# Minibinder variants against cellular retinoic acid-binding protein 1

The target is cellular retinoic acid-binding protein 1 from Acanthomorphata.

Target sequence: MVERFVGTWQMVASENFDEFLKEIGMGMAMRKAACMVKPEMTVSVDAQDLITLTMKTSFKTKEFQFKLNEPFEGTSANDKTATIVVTLEGGKLVQKQTCEGRETTIEREIVDGKLIMTCKSGNVVATRTFQK

Starting binder: GFERFKRRFQRDARKLKRRGVSDKIIGELFLSVEELGVLFGFVVNKGQSAQLLMAVYDAEAKDILEEARPESVPLLRRFFAVNRRRLLEALANS

In silico complex, binder last:
């Protein structure tokens, strides 16, 4: 159920995120900035099942609004145009996006009350852990 | 503000090239100043923390110093120290 993800989540751990950003083509200064900040993730769902997912940092806010299983246009972490679909698969919120022919997968799941965000591109896997 | 800093930074980087600092490091310096410009804009135009910008500057300097050959380290330390003050001046004048 998407309701498990609803709320405001604070990042408490991050692993291999610099390598993920490098894999998707982000430059060095921006990678360092992204790895030095602690994002806040907010997820909400309205009465029409429209999901709003916001990632907020001290210098940038990125927001997606979507319905499950419906493709939409958005931007990748490095602000390149991407086609995105978000699905619910076995209790995981799975975001698949294609940008410039490269597929990126971002999975979100609840494990022991924490939100685990797993970012995948090519052979690179990064994790970020969030807590209410 | 930042354009004056960028011109001085790039001028100093070309001097390092003439003093034998590797082309790889010089290329990294030129790329870095462009990305610092983007972050500078967030600080000035969005009211975001100058501390983040300076932390990024210092982290890049550390990485480049670790990559550099020992004979280049003193030149690069001085380069980063001088330009650190200039970046702070550019922020103060914004």
């Amino acid at each position: 159920m998407v309701e498990r993800f609803v709320g405001t989540w604070q990042m408490v751990a991050s692993e291999n995120f610099d390598e993920f950003l490098k894999e998707i083509g982000m430059g060095m200064a921006m990678r360092k900035a992204a790895c030095m900040v602690k994002p806040e993730m907010t997820v909400s769902v309205d009465a029409q099942d429209l999901i709003t997912l916001t990632m907020k940092t001290s210098f940038k806010t990125k927001e997606f609004q979507f319905k499950l299983n419906e493709p939409f246009e958005g931007t990748s972490a490095n602000d390149k145009t991407a086609t995105i679909v978000v699905t619910l698969e076995g209790g995981k919120l799975v975001q698949k996006q294609t940008c410039e022919g490269r597929e990126t997968t971002i999975e979100r799941e609840i494990v022991d009350g924490k939100l685990i965000m797993t970012c995948k591109s090519g052979n690179v896997v990064a994790t970020r852990t969030f807590q209410k | 503000g930042f354009e004056r800093f960028k011109r001085r930074f790039q001028r100093d980087a070309r001097k390092l090239k003439r003093r034998g600092v590797s082309d790889k490091i010089i290329g990294e310096l030129f790329l870095s100043v462009e990305e610092l410009g983007v972050l500078f804009g967030f600080v000035v135009n969005k009211g975001q923390s100058a501390q983040l910008l300076m932390a990024v500057y210092d982290a890049e300097a550390k990485d480049i110093l670790e990559e550099a050959r020992p004979e280049s380290v003193p030149l690069l330390r001085r380069f980063f120290a001088v330009n650190r003050r200039r970046l702070l001046e550019a922020l103060a004048n914004s």

All structures and binding effects described here are computed predictions, with no experimental measurement behind them.

1. What do F42I and A55Y do to the starting binder? Predicted affinity is lower, so the start remains the running best. Binder F42 rests against target F59, and binder A55 against target M36. The variant cannot be placed reliably, but losing an aromatic pairing or crowding the methionine could explain the result.

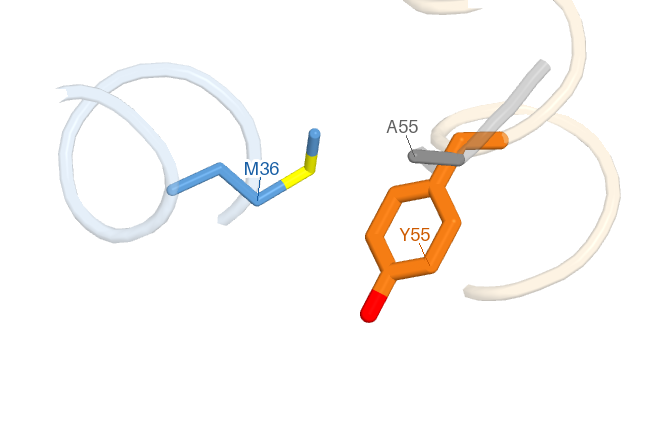
Binder A55Y beside target M36, with the old side chain gray, the new one orange and the target blue. Each close-up shows one of several predicted models, with close polar atoms joined by dashes; the discussion ignores those that don't recur across predictions.

2. How does a variant with V56Y and E60Q fare? It is a far poorer predicted binder and is dropped. Binder V56 nestles among target A29, K32 and A33, while binder E60 touches target M28 and A29 and hydrogen-bonds to the latter's backbone. The new contacts are uncertain, though tyrosine may be too large to sit so near the target helix.

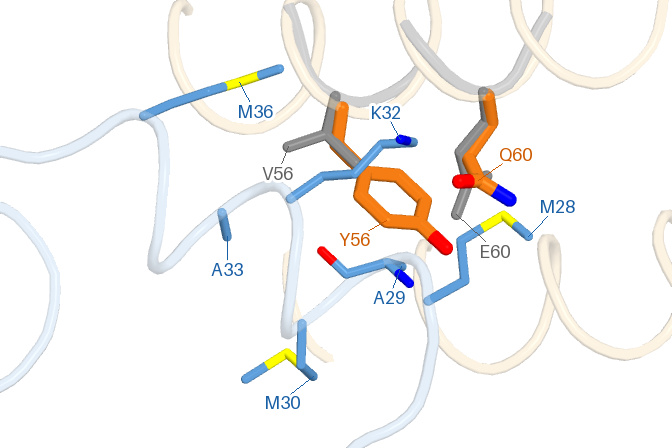
V56Y and E60Q overlaid on the earlier pose, with target M28, A29, M30, K32, A33 and M36.

3. What follows from pairing L39F with A55Q? The pair is computed to be unfavorable and is not kept. Binder L39 lies against target A29, M30 and A33, a nonpolar patch suited to leucine. No dependable pose emerges; a rigid ring may fit that patch badly, or polar glutamine may be a poor neighbor for target M36.

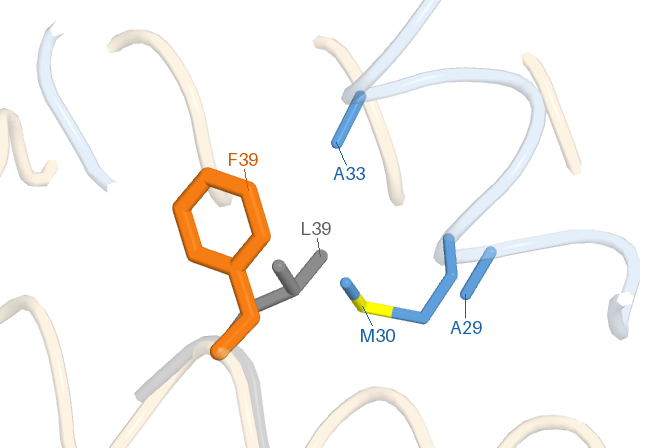
L39F with target A29, M30 and A33.

4. Do F42M and V56W help or hurt? They are predicted to impair binding severely, and both are discarded. The mutations replace the ring that meets target F59 and the compact valine facing target A29, K32 and A33. Overcrowding by tryptophan is plausible, but the variant's placement is unresolved and neither mutation is tested alone.

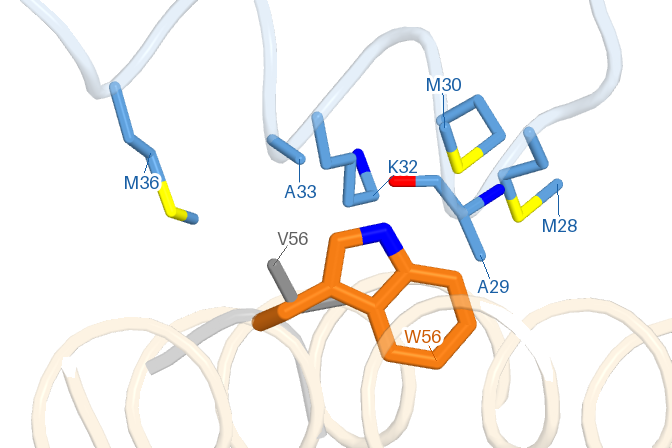
V56W superimposed on the earlier pose, among target M28, A29, M30, K32, A33 and M36.

5. What happens with F42R and A55L? This is a poorer predicted binder, leaving the running best unchanged. Arginine puts a charge where the binder had an aromatic contact with target F59, and leucine adds bulk at the position facing target M36. Either could be responsible, as there is no trustworthy model of the new contacts.

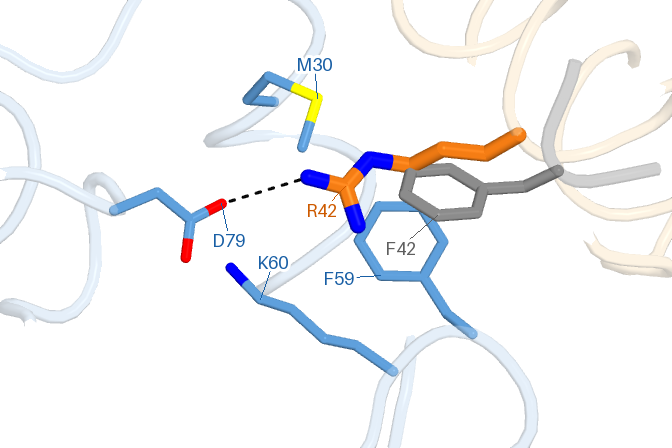
F42R with target M30, F59, K60 and D79.

6. What is the effect of D63F alone? Predicted affinity is much lower, so the aspartate stays. Binder D63 forms a salt bridge with target K32, which phenylalanine cannot do. Although the variant has no settled pose, the single mutation suggests that this lysine favors an acidic partner over an aromatic one.

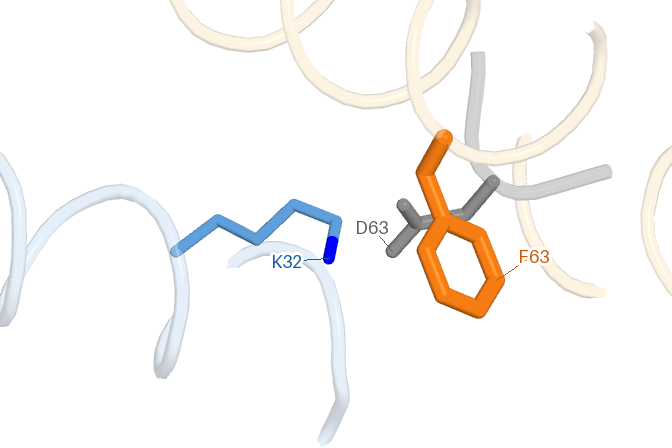
D63F with target K32.

7. How do E35W and E60A compare with the running best? Together they are computed to be unfavorable and are set aside. Binder E35 touches target G27 and A29 and hydrogen-bonds to the backbone of target M28 and A29; binder E60 also bonds to the backbone of target A29. Neither new side chain can accept such bonds, a possible cost, though where they would sit is unclear.

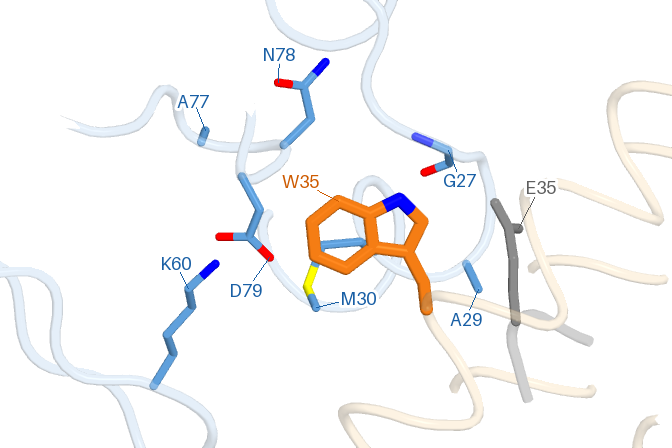
E35W with target G27, A29, M30, K60, A77, N78 and D79.

8. Does A59I change anything? It is predicted to impair binding greatly, and alanine is retained. Binder A59 sits against target K32, the lysine also held by binder D63. The variant gives no reliable arrangement, but a branched side chain may leave that lysine too little room.

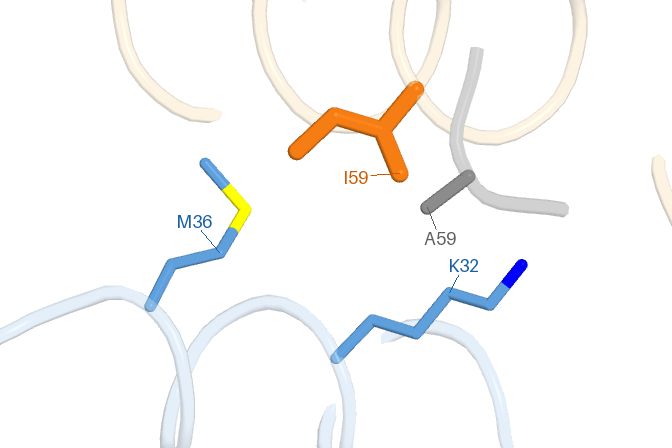
A59I with target K32 and M36.

9. What comes of combining A55Y with D63A? The result is a far poorer predicted binder, which is not carried forward. The binder loses the acid that pairs with target K32 and gains bulk at the position facing target M36. The new contacts are unknown, but the loss is larger than in variant 1, which shares A55Y, consistent with an important salt bridge.

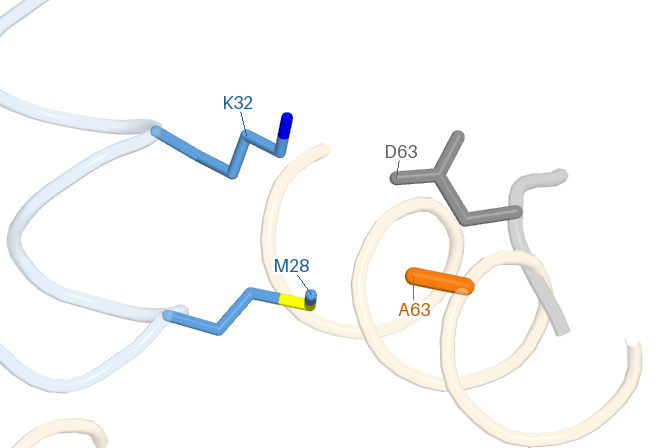
D63A with target M28 and K32.

10. Where do L52Q and A59M leave the design? Predicted affinity is far lower, and the start remains the running best. Binder L52 meets target M36, V37 and F59, a hydrophobic cluster unlikely to welcome glutamine. Methionine might also crowd target K32, as proposed for A59I, but no firm pose distinguishes these explanations.

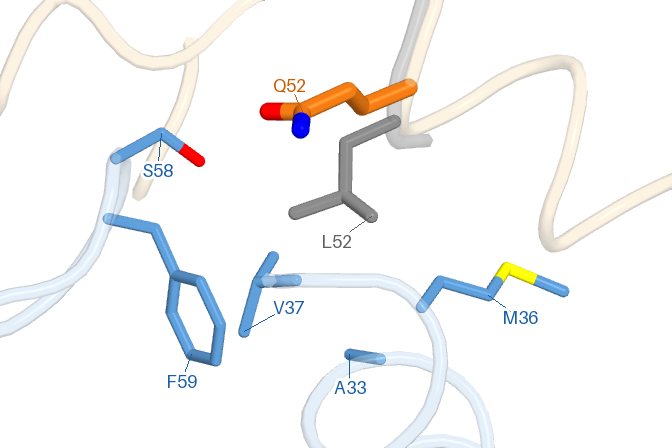
L52Q laid over the earlier pose, with target A33, M36, V37, S58 and F59.

11. How does F42M perform alongside V56D? The combination is computed to be strongly unfavorable and is dropped. Aspartate could in principle pair with target K32, yet burying its charge beside target A29 and A33 would probably be costly. The binder also loses its ring against target F59, and the resulting geometry is uncertain.

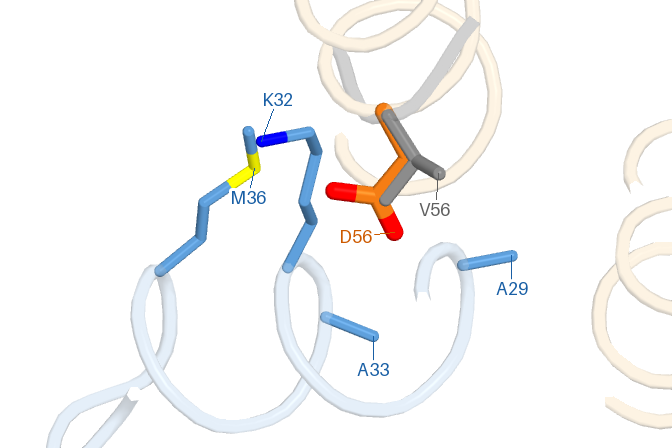
V56D placed on the earlier pose, with target A29, K32, A33 and M36.

12. What do L31Q and I64V do? They are predicted to improve binding, and this variant becomes the running best. Neither original residue touches the target consistently, whereas binder Q31 now meets target G27 and binder V64 meets target M28. Broader coverage of this stretch may outweigh the contact lost between binder L52 and target F59, though the credit cannot be divided between the mutations.

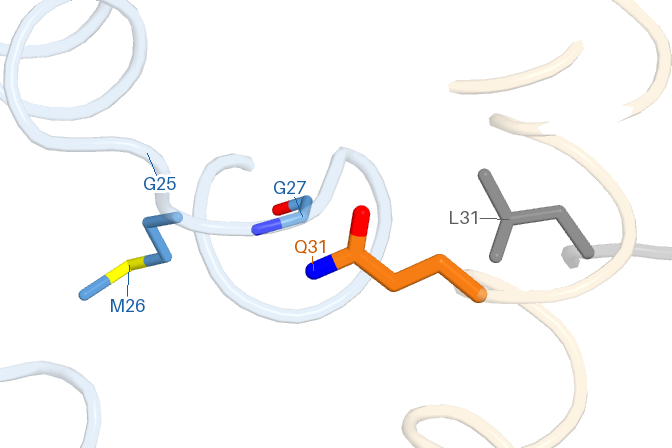
L31Q with target G25, M26 and G27.

13. What if Q31H is made next? The variant is a much poorer predicted binder, so glutamine stays. Binder Q31 lies against target G27, while histidine yields no convincing pose. Glycine offers only backbone to rest on, and a flexible amide may adapt to it more easily than a ring.

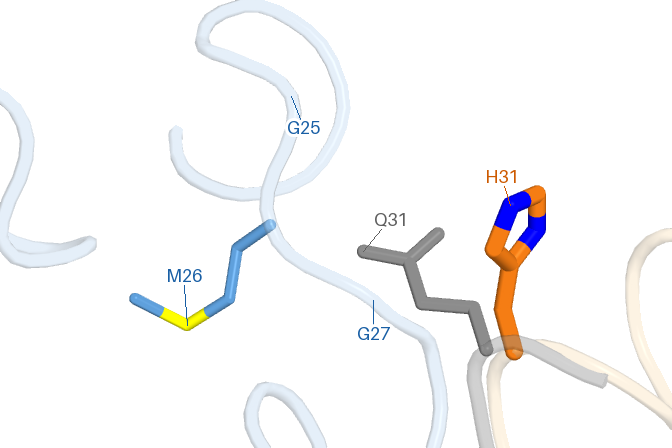
Q31H with target G25, M26 and G27.

14. How does the charge reversal E28R turn out? Predicted affinity is higher, and the mutation joins the running best. Binder E28 touched target M28, whereas the arginine sits near the similarly charged target K32, which does not explain a gain. The benefit may be indirect: binder E35, F42 and L52 pick up contacts with target M28, M30 and A33, respectively.

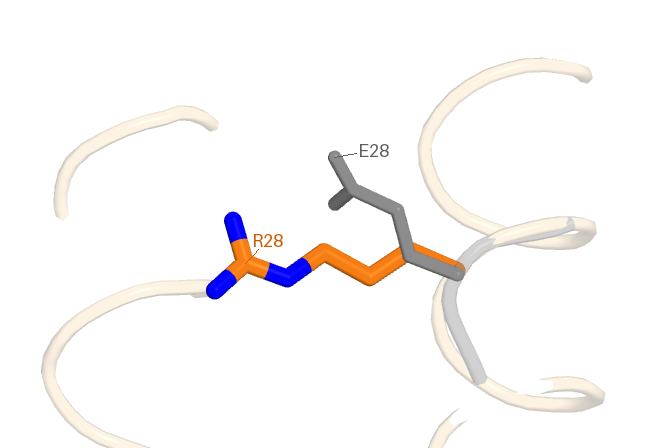
E28R with the old binder laid onto the new pose and no target residue near enough to draw.

15. What results from Q48V with E60V? The pair is computed to be favorable and is carried forward. Binder V48 still touches target F59 but gives up glutamine's hydrogen bond to its backbone. Binder E60, by now touching target M28 and salt-bridged to target K32, becomes a valine against target M28 and A29, where a nonpolar side chain may fit better. Binder E35 gains backbone hydrogen bonds to target G27 and M30 and shifts its packing from target M28 to A29. Binder R28 is no longer near target K32, which may also help, while binder F42 loses target M30.

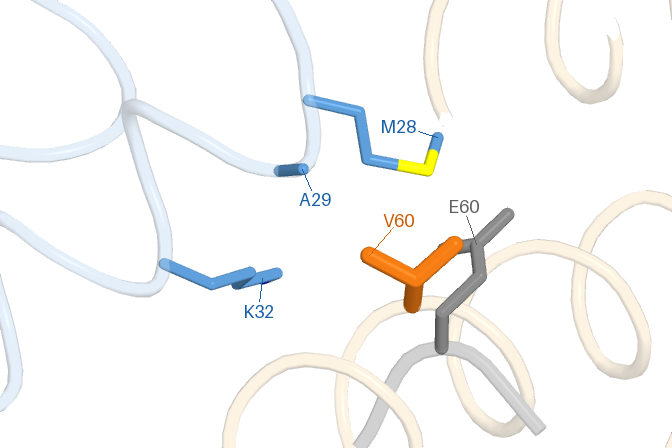
E60V with target M28, A29 and K32.

16. Do the conservative mutations V56I and D63E matter? They give a better predicted binder, which becomes the running best. Binder I56 keeps valine's contacts with target A29, K32 and A33. Binder E63 still touches target M28 and pairs with target K32, and its longer side chain adds a salt bridge to target R31. Binder L36 and L39 also gain contact with target A29. These gains seem to outweigh the loss of binder E35's bond to target G27 and the like charges now nearby: binder E63 by target D18, and binder R28 by target R31.

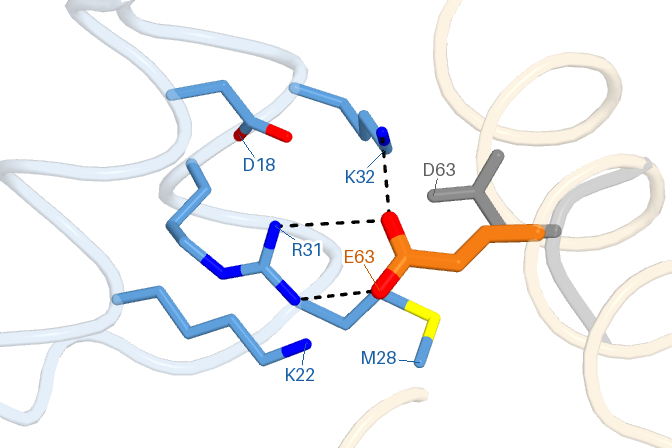
D63E with target D18, K22, M28, R31 and K32.

Variant 16 is the best overall and a far better predicted binder than the start. It carries E28R, L31Q, Q48V, V56I, E60V, D63E and I64V.

Final binder: GFERFKRRFQRDARKLKRRGVSDKIIGRLFQSVEELGVLFGFVVNKGVSAQLLMAIYDAVAKEVLEEARPESVPLLRRFFAVNRRRLLEALANS

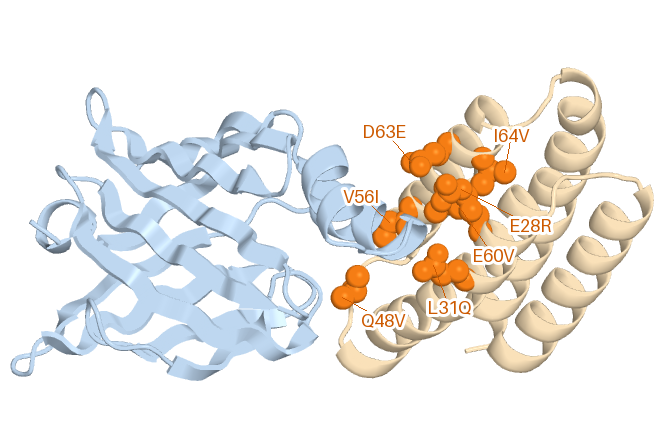
The whole final complex, with the target pale blue, the binder pale orange and side chains that differ from the start as orange spheres.

Against this target, the predictions favor a close-fitting hydrophobic surface anchored by acids: binder E35 hydrogen-bonds to the backbone of target M28, A29 and M30, and binder E63 pairs with target R31 and K32. Aliphatic binder residues L36, V38, L39, I56, V60 and V64 cover the target helix from M28 to A33. Binder F42, V48 and L52 gather around target F59, while small binder A55 and A59 lie against target M36 and K32. Glutamine is favored over histidine at binder position 31, and arginine over glutamate at 28, though the contacts leave the reasons open.

The predictions argue most directly against replacing the acid at binder position 63 with a ring or enlarging binder A59 to isoleucine. Paired mutations also caution against aromatic or acidic residues at binder position 56, bulk at 55, rings at 35 or 39, a polar residue at 52, and giving up binder F42.